The target is an FHA domain-containing protein from Marinobacter.

Target sequence: MTSFTVGRGEQADVRLNHDTISRLHLRVTLVSPGAYLVEDLGSANGTWLLRDERRFPLTAERLGARDLLLLGDYSIELAQLLDAYQQSAQPARPTPDADSNTRDPFSRYIRSEDGRYVRKPK

Starting binder sequence: PNLMEAVRETLRLVRRGYTPFKASYIVTEKAFEGRGSPIERSEFMYRVMMRAKRILRRLGLLN

Here is the predicted structure of the unmutated complex.
């Protein structure tokens, strides 16, 4: 495998349950160890890179596993998408209570009134 | 750059088949012409995109 898709729809390799995520939102491609090409697939609400508490539009960019992404308003670390893809390639397993979609339907970051993205308090 | 002029141009692109994201990106890049900081450009783009989406929802063209 060299790439996988992420989105809300049934056809995405990694499915995320959030209203602002398009059915096919982005694609992740392994370029070399630790380096991934992330491409927006024509999402309605955009793919954004979270840096310095700010969002920056992303159409296509090479990223590392620790980079933070916004799919619309849903935030997730690239490593979490990689883990989810690896888990989807495993034999069937029970629905875990720790599924991040069920405990955190929105991103770990919220947009403040001045436009900065700050981490939600626990 | 003028926010509502950019929103109007963004809506024109959406009617031509662009997503609000892509349309607002194109309009913002054109409006700034390489000036402004990355933060200024991204914030303007986001405001344009969100306003365009709000208008499309009121018109029944976006859920």
């Amino acid at each position: 495998m060299t790439s996988f898709t992420v989105g809300r729809g049934e056809q995405a390799d990694v499915r995320l349950n959030h209203d602002t995520i398009s059915r096919l939102h982005l694609r992740v491609t392994l370029v070399s160890p630790g380096a991934y090409l992330v491409e927006d697939l024509g999402s309605a609400n955009g793919t954004w890179l979270l840096r310095d508490e700010r969002r920056f539009p992303l159409t296509a960019e090479r990223l590392g596993a620790r980079d933070l992404l916004l799919l619309g308003d849903y935030s997730i670390e690239l490593a979490q998408l990689l883990d989810a893809y690896q888990q989807s390639a495993q034999p069937a397993r029970p629905t875990p209570d720790a599924d991040s979609n069920t405990r955190d339907p929105f991103s770990r970051y919220i947009r403040s009134e001045d436009g900065r993205y700050v981490r939600k308090p626990k | 750059p003028n926010l509502m002029e950019a929103v109007r141009e963004t809506l024109r692109l959406v009617r031509r088949g662009y997503t609000p994201f892509k349309a607002s990106y194109i309009v913002t890049e054109k409006a700034f012409e390489g000036r402004g900081s990355p933060i200024e450009r991204s914030e303007f783009m986001y405001r344009v995109m969100m306003r365009a989406k709000r208008i499309l929802r009121r018109l029944g063209l976006l859920n």

All structures and changes in binding described here are computed predictions, and none has been confirmed by measurement.

## Mutant 1

The binder variant F21I+Y46F is predicted to reduce affinity greatly. In the starting design, binder F21 on helix 2 rests against target D40, G46, W48 and P57, while binder Y46 on helix 3 meets target W48 and R55. The mutant cannot be placed reliably on the target. Losing the flat ring at 21 or the hydroxyl at 46 could be responsible, and the starting design stays.

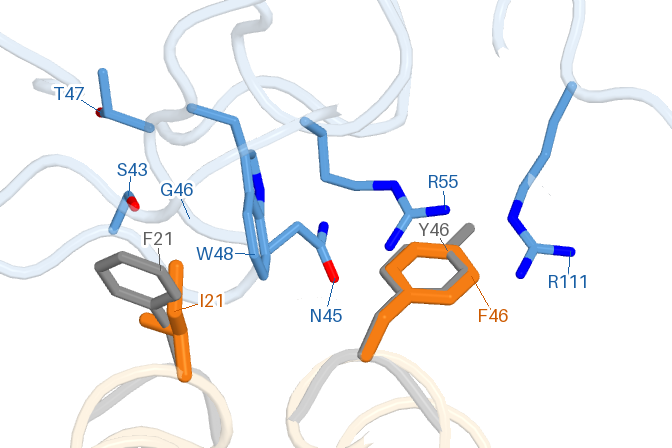
F21I+Y46F laid onto the earlier pose near target G46, W48 and R55, with old side chains gray, new ones orange and target residues blue. In every panel, a dashed line is a polar contact in that particular model; some don't hold up in repeat predictions, and the text doesn't count them.

## Mutant 2

Following Y18K+P38R, predicted binding is enhanced. Binder loop position 18 has no lasting target contact either way. On helix 3, R38 keeps proline's contact with target F56, although it brings a positive charge near target R51. The contacts do not explain the gain. Both substitutions enter the best design so far.

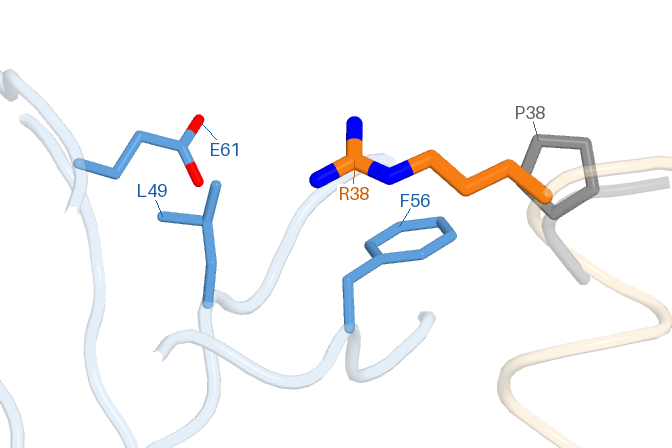
P38R beside target L49, F56 and E61.

## Mutant 3

With K22Q+E33R in place, the binder is expected to bind about as before. Q22 on helix 2 only grazes target G42, and neither the old lysine nor loop position 33 engages the target steadily, which may explain the indifference. Binder F21 loses its contact with target N45. The pair is not kept.

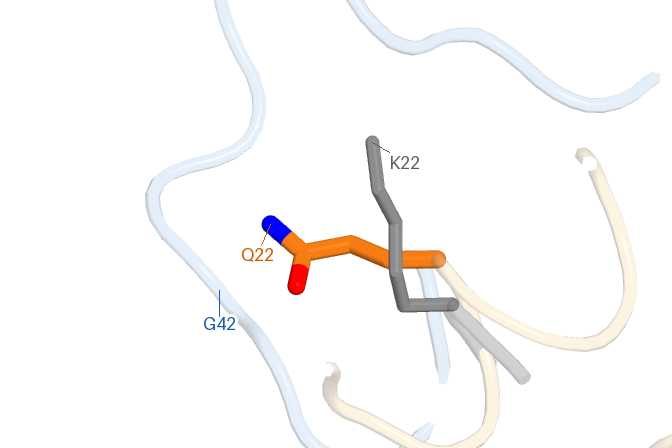
K22Q beside target G42.

## Mutant 4

In the F21Q+Y46W mutant, predicted recognition of the target is far poorer. Both original rings lie against target W48. One becomes a flexible polar amide and the other a bulkier indole, and no dependable bound arrangement emerges. As in mutant 1, the two positions change together, so neither can be blamed alone. Both substitutions are dropped.

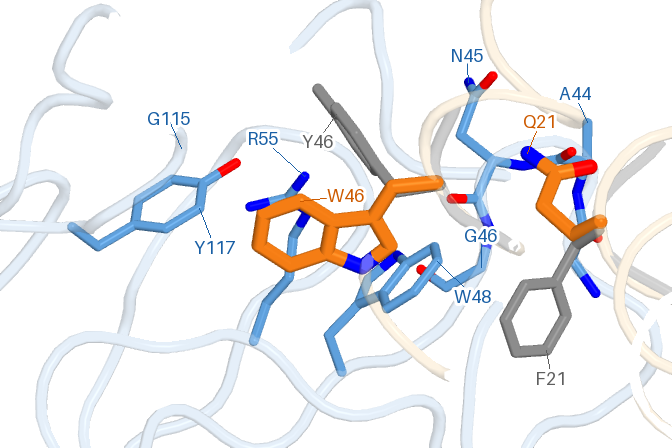
F21Q+Y46W laid onto the earlier pose near target N45, G46, W48 and R55.

## Mutant 5

Consider R38Q+K53L, both on helix 3, which leaves modelled binding about level. Q38 still meets target F56 and removes the like charge near target R51. L53 gives up lysine's hydrogen bond to target N45. Binder T19 loses its bond to target S43, while binder F21 gains target T47 and L58. These changes may offset one another, and the mutant is set aside.

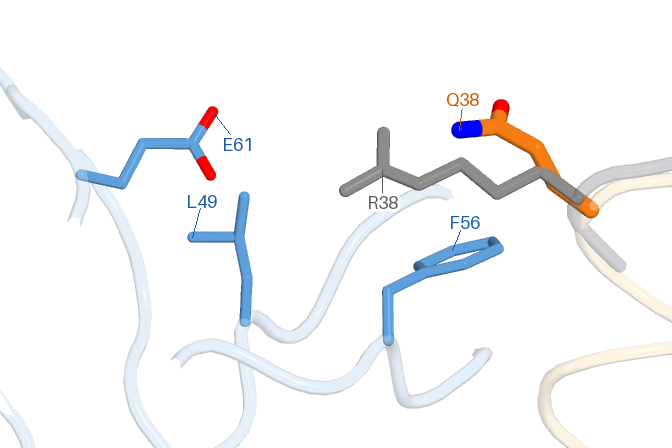
R38Q beside target L49, F56 and E61.

## Mutant 6

The binder with P20G+F21G+K53R is predicted to be a much weaker hit than the best design so far. P20 only brushes target A44, and arginine preserves the charge at 53, but G21 removes a whole interface ring. Adjacent glycines may also loosen helix 2. No reliable complex is available to test these ideas, and nothing is kept.

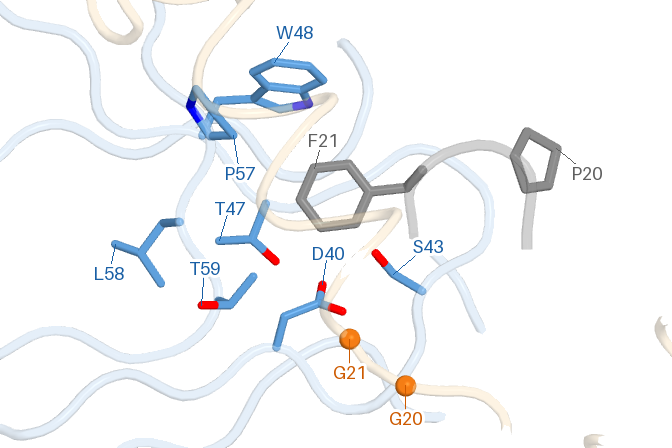
P20G+F21G laid onto the earlier pose near target D40, W48 and P57.

## Mutant 7

R38N+E43S+M45E is computed to be a strongly affinity-reducing change. On helix 3, E43 originally forms a salt bridge with target R55, M45 lies against target W48 and P57, and R38 meets target F56. The mutant's placement is uncertain. A carboxylate on the nonpolar patch is plausibly costly, as is the missing salt bridge. All three substitutions are discarded.

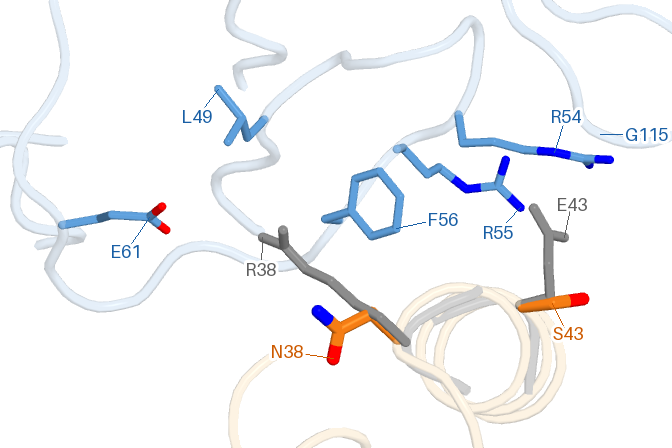
R38N+E43S laid onto the earlier pose near target R54, R55 and F56.

## Mutant 8

Following P20V+I39E+M49Y, predicted binding is reduced. V20, like proline, only skims target A44. On helix 3, E39 keeps target F56 and adds target R54, while Y49 keeps target W48 and bonds to the target N45 backbone. However, the binder shifts, separating its T19 from target S43 and its F21 from target D40. These losses may outweigh the additions, and the mutant is dropped.

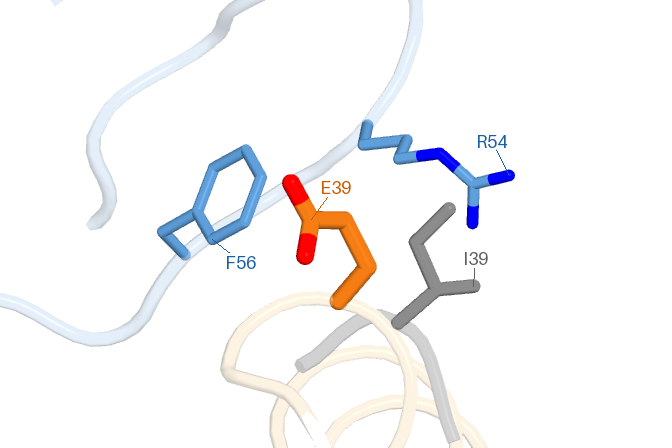
I39E beside target R54 and F56.

## Mutant 9

Once T19S+S42M is introduced, the binder is expected to bind far more loosely. Loop residue T19 normally hydrogen-bonds to the target S43 backbone, and the small S42 on helix 3 sits against target F56. Serine at 19 retains a hydroxyl but lacks a methyl, while methionine at 42 may crowd the interface. Without a trustworthy pose this remains conjecture. Neither is kept.

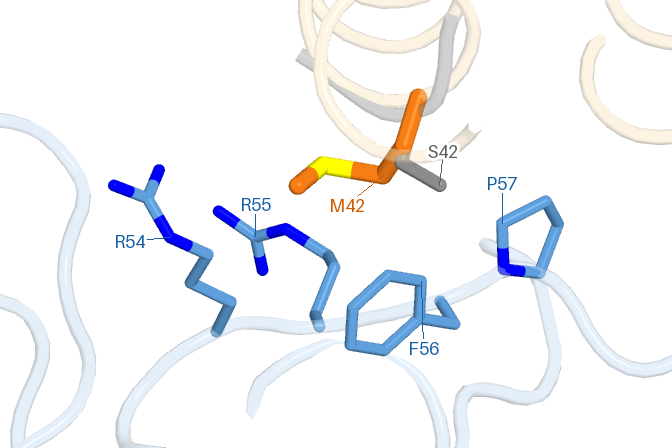
S42M beside target R54, R55, F56 and P57.

## Mutant 10

In the K22Q+V27A+M50Q mutant, predicted recognition is better. Q22 lightly touches target G42, while binder positions 27 on helix 2 and 50 on helix 3 have no persistent target contact before or after. The contacts leave the gain unexplained, and K22Q also appeared in the neutral mutant 3. All three join the best design so far.

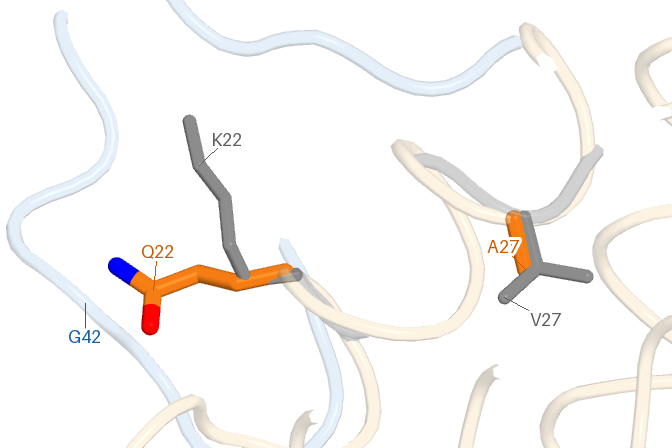
K22Q+V27A with target G42.

## Mutant 11

Consider T19Y+I39E, which sharply worsens modelled binding. Y19 lies against target G42 but forfeits threonine's bond to the target S43 backbone. E39 gains a salt bridge with target R54 yet leaves target F56. Meanwhile, binder E43 loses its own bridge to target R54, and binder M45 loses target W48. The new charge pair thus seems only to replace an existing one. Neither substitution is retained.

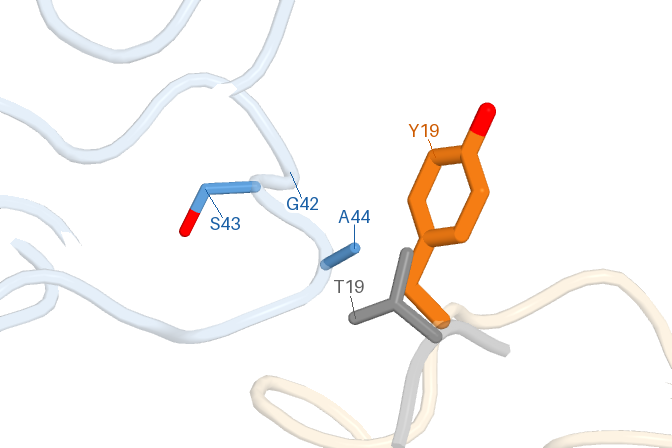
T19Y beside target G42, S43 and A44.

## Mutant 12

The binder with Y25F+M49Q is predicted to be comparable to the best design so far. On helix 2, F25 keeps target T59 but loses target P57. Q49 trades methionine's contact with target W48 for a hydrogen bond to the target N45 backbone, and binder F21 gains a backbone bond with target A44. Polar contacts may compensate for lost packing. The pair is not carried forward.

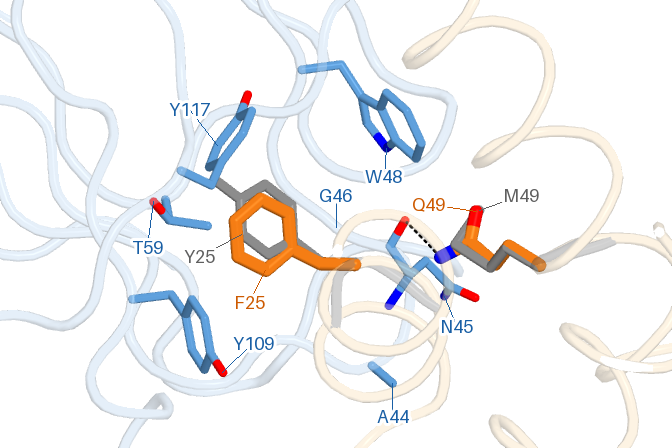
Y25F+M49Q near target N45, W48 and T59, with the old binder laid onto the new pose.

## Mutant 13

Y25E+I39T+Y46L is predicted to lower affinity greatly. E25 hydrogen-bonds to target T59 but no longer covers target P57. T39 keeps target R54 and loses target F56, while L46 keeps target W48 and R55 but not target R111. Each side chain shrinks, so reduced nonpolar coverage is a plausible shared cause. The mutant is discarded.

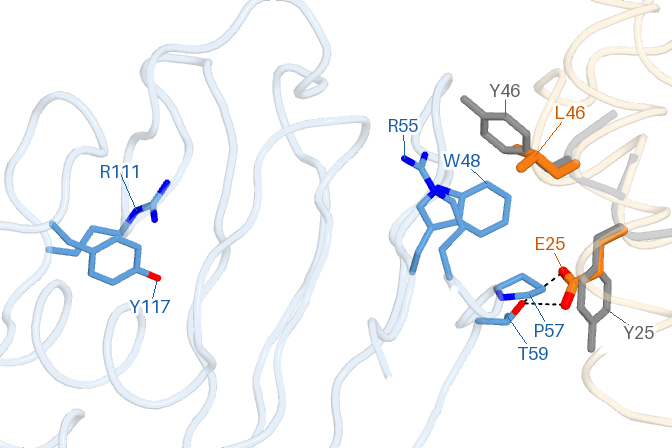
Y25E+Y46L beside target W48, R55, P57 and T59.

## Mutant 14

Following Q22D+I39A, computed binding is greatly reduced. D22 loses glutamine's light touch on target G42, while A39 still reaches target R54 and F56. Elsewhere, binder T19 parts from target S43 and binder F21 from target D40. Those losses echo mutant 8 and suggest poorer seating, although either substitution could cause it. Neither is kept.

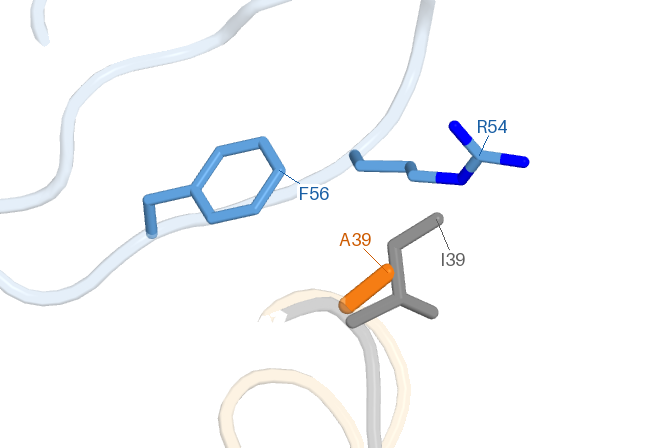
I39A beside target R54 and F56.

## Mutant 15

With F21Y+Y46F in place, the binder is expected to bind more loosely. Y21 retains most of phenylalanine's contacts and bonds to the backbone of target T47 and L58, but loses target D40. F46 loses target R111. The new bonds may not repay the cost of stripping water from a hydroxyl, or the hydroxyl at 46 may be missed. The pair is dropped.

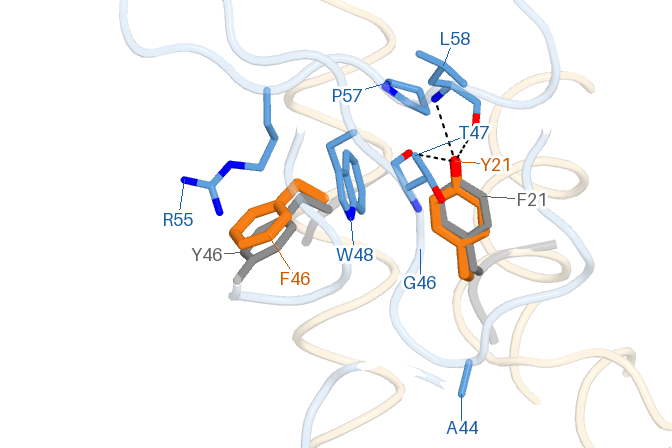
F21Y+Y46F beside target T47, W48, R55 and L58.

## Mutant 16

In the F21Y+S42N mutant, predicted recognition is far poorer. No convincing complex forms, although F21Y allowed one in mutant 15. This points tentatively to N42, which replaces the serine against target F56. As in mutant 9, a larger side chain there may not fit. The best design so far is unchanged.

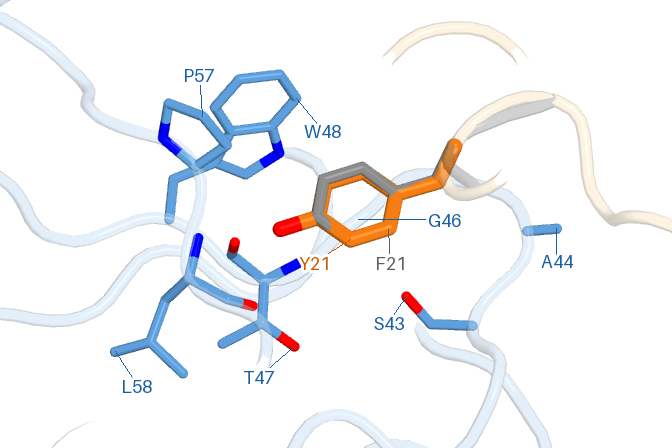
F21Y laid onto the earlier pose near target G46, T47, W48 and P57.

## Mutant 17

Consider Y25W+Y46W+M49V, which leaves predicted binding much the same. W25 still covers target P57 and T59, and V49 still meets target W48. W46 keeps target W48 and R55 while exchanging target R111 for L70. Tryptophan is therefore tolerated at 46 in this setting, making F21Q the likelier culprit in mutant 4. These substitutions are not adopted.

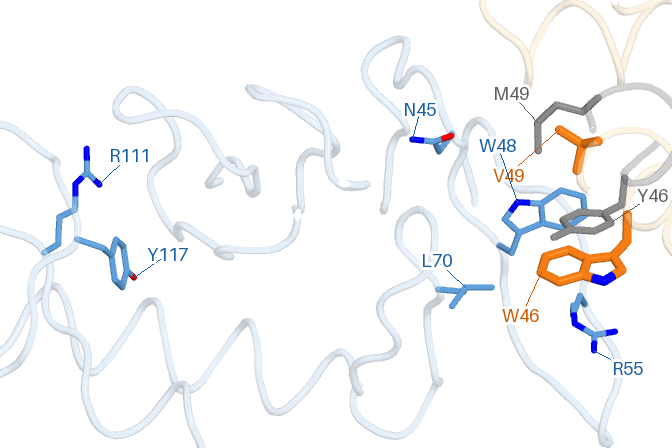
Y46W+M49V beside target W48, R55, L70 and R111.

## Mutant 18

The binder with F21H+E43D is predicted to be a far weaker hit than the best design so far. Histidine offers a smaller, more polar ring to the patch around target W48. Aspartate keeps the charge with which E43 pairs with target R54 and R55, but has less reach. Either could matter, and the bound arrangement is unresolved. Both are dropped.

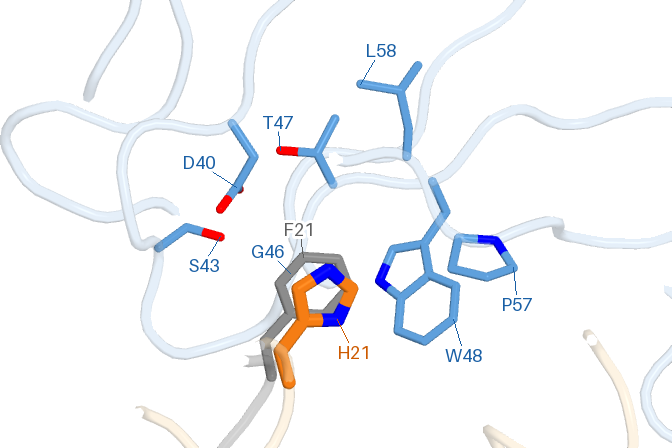
F21H beside target D40, G46, W48 and P57.

## Mutant 19

L3F+E5R is predicted to be an affinity-enhancing change. Both positions lie on binder helix 1 and make no sustained target contact before or after. The contacts offer no explanation, though an indirect effect on the fold or overall charge is possible. Both substitutions are kept.

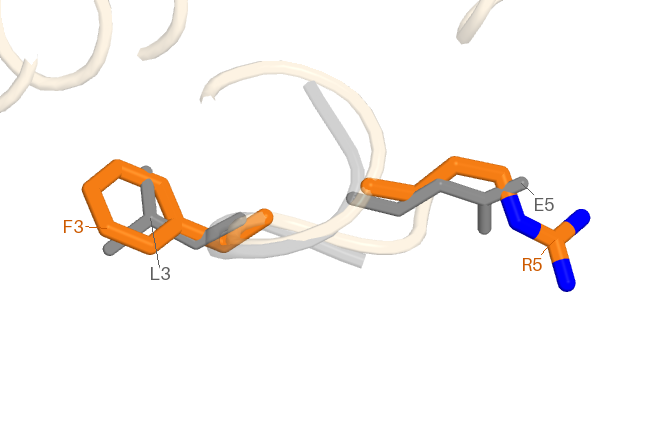
L3F+E5R, with no target residue close enough to be drawn.

## The resulting design

The best design overall is mutant 19, which carries L3F+E5R+Y18K+K22Q+V27A+P38R+M50Q and is predicted to bind far better than the start.

Final binder sequence: PNFMRAVRETLRLVRRGKTPFQASYIATEKAFEGRGSRIERSEFMYRVMQRAKRILRRLGLLN

Its interface is modelled with confidence. Of the substituted residues, only R38 makes firm target contacts, lying against target F56 and forming a salt bridge with target E61 while remaining near target R51.

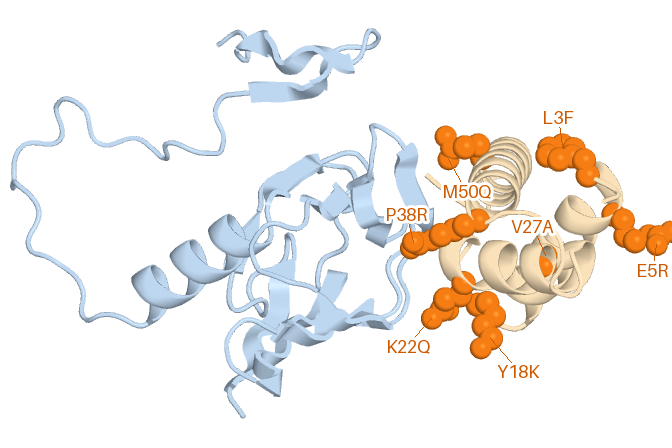
The final complex, with the target pale blue, the binder pale orange and side chains that differ from the start as orange spheres.

## What this target wants

The predictions favor nonpolar coverage of target W48, F56 and P57, bordered by polar contacts. Because substitutions always came in groups, preferences at single positions are inferences.

Binder position 21 appears to need phenylalanine, since every mutant replacing it fares worse. Binder positions 25 and 46 suit aromatic rings, with tyrosine retained and tryptophan tolerated. Nonpolar M45 and I39 complete the binder's packing, alongside a small serine at 42. Around these, the predictions favor binder T19 bonding to the target S43 backbone and binder E43 near target R54 and R55, although its salt bridges come and go and are absent from the final model. Binder positions 38, 49 and 53 accept more varied chemistry.

The changes to avoid are added bulk at binder position 42, smaller or acidic residues at 39, and negative charge at 25 or 45. A new hydrogen bond or salt bridge is not enough to improve predicted binding when established packing is lost with it.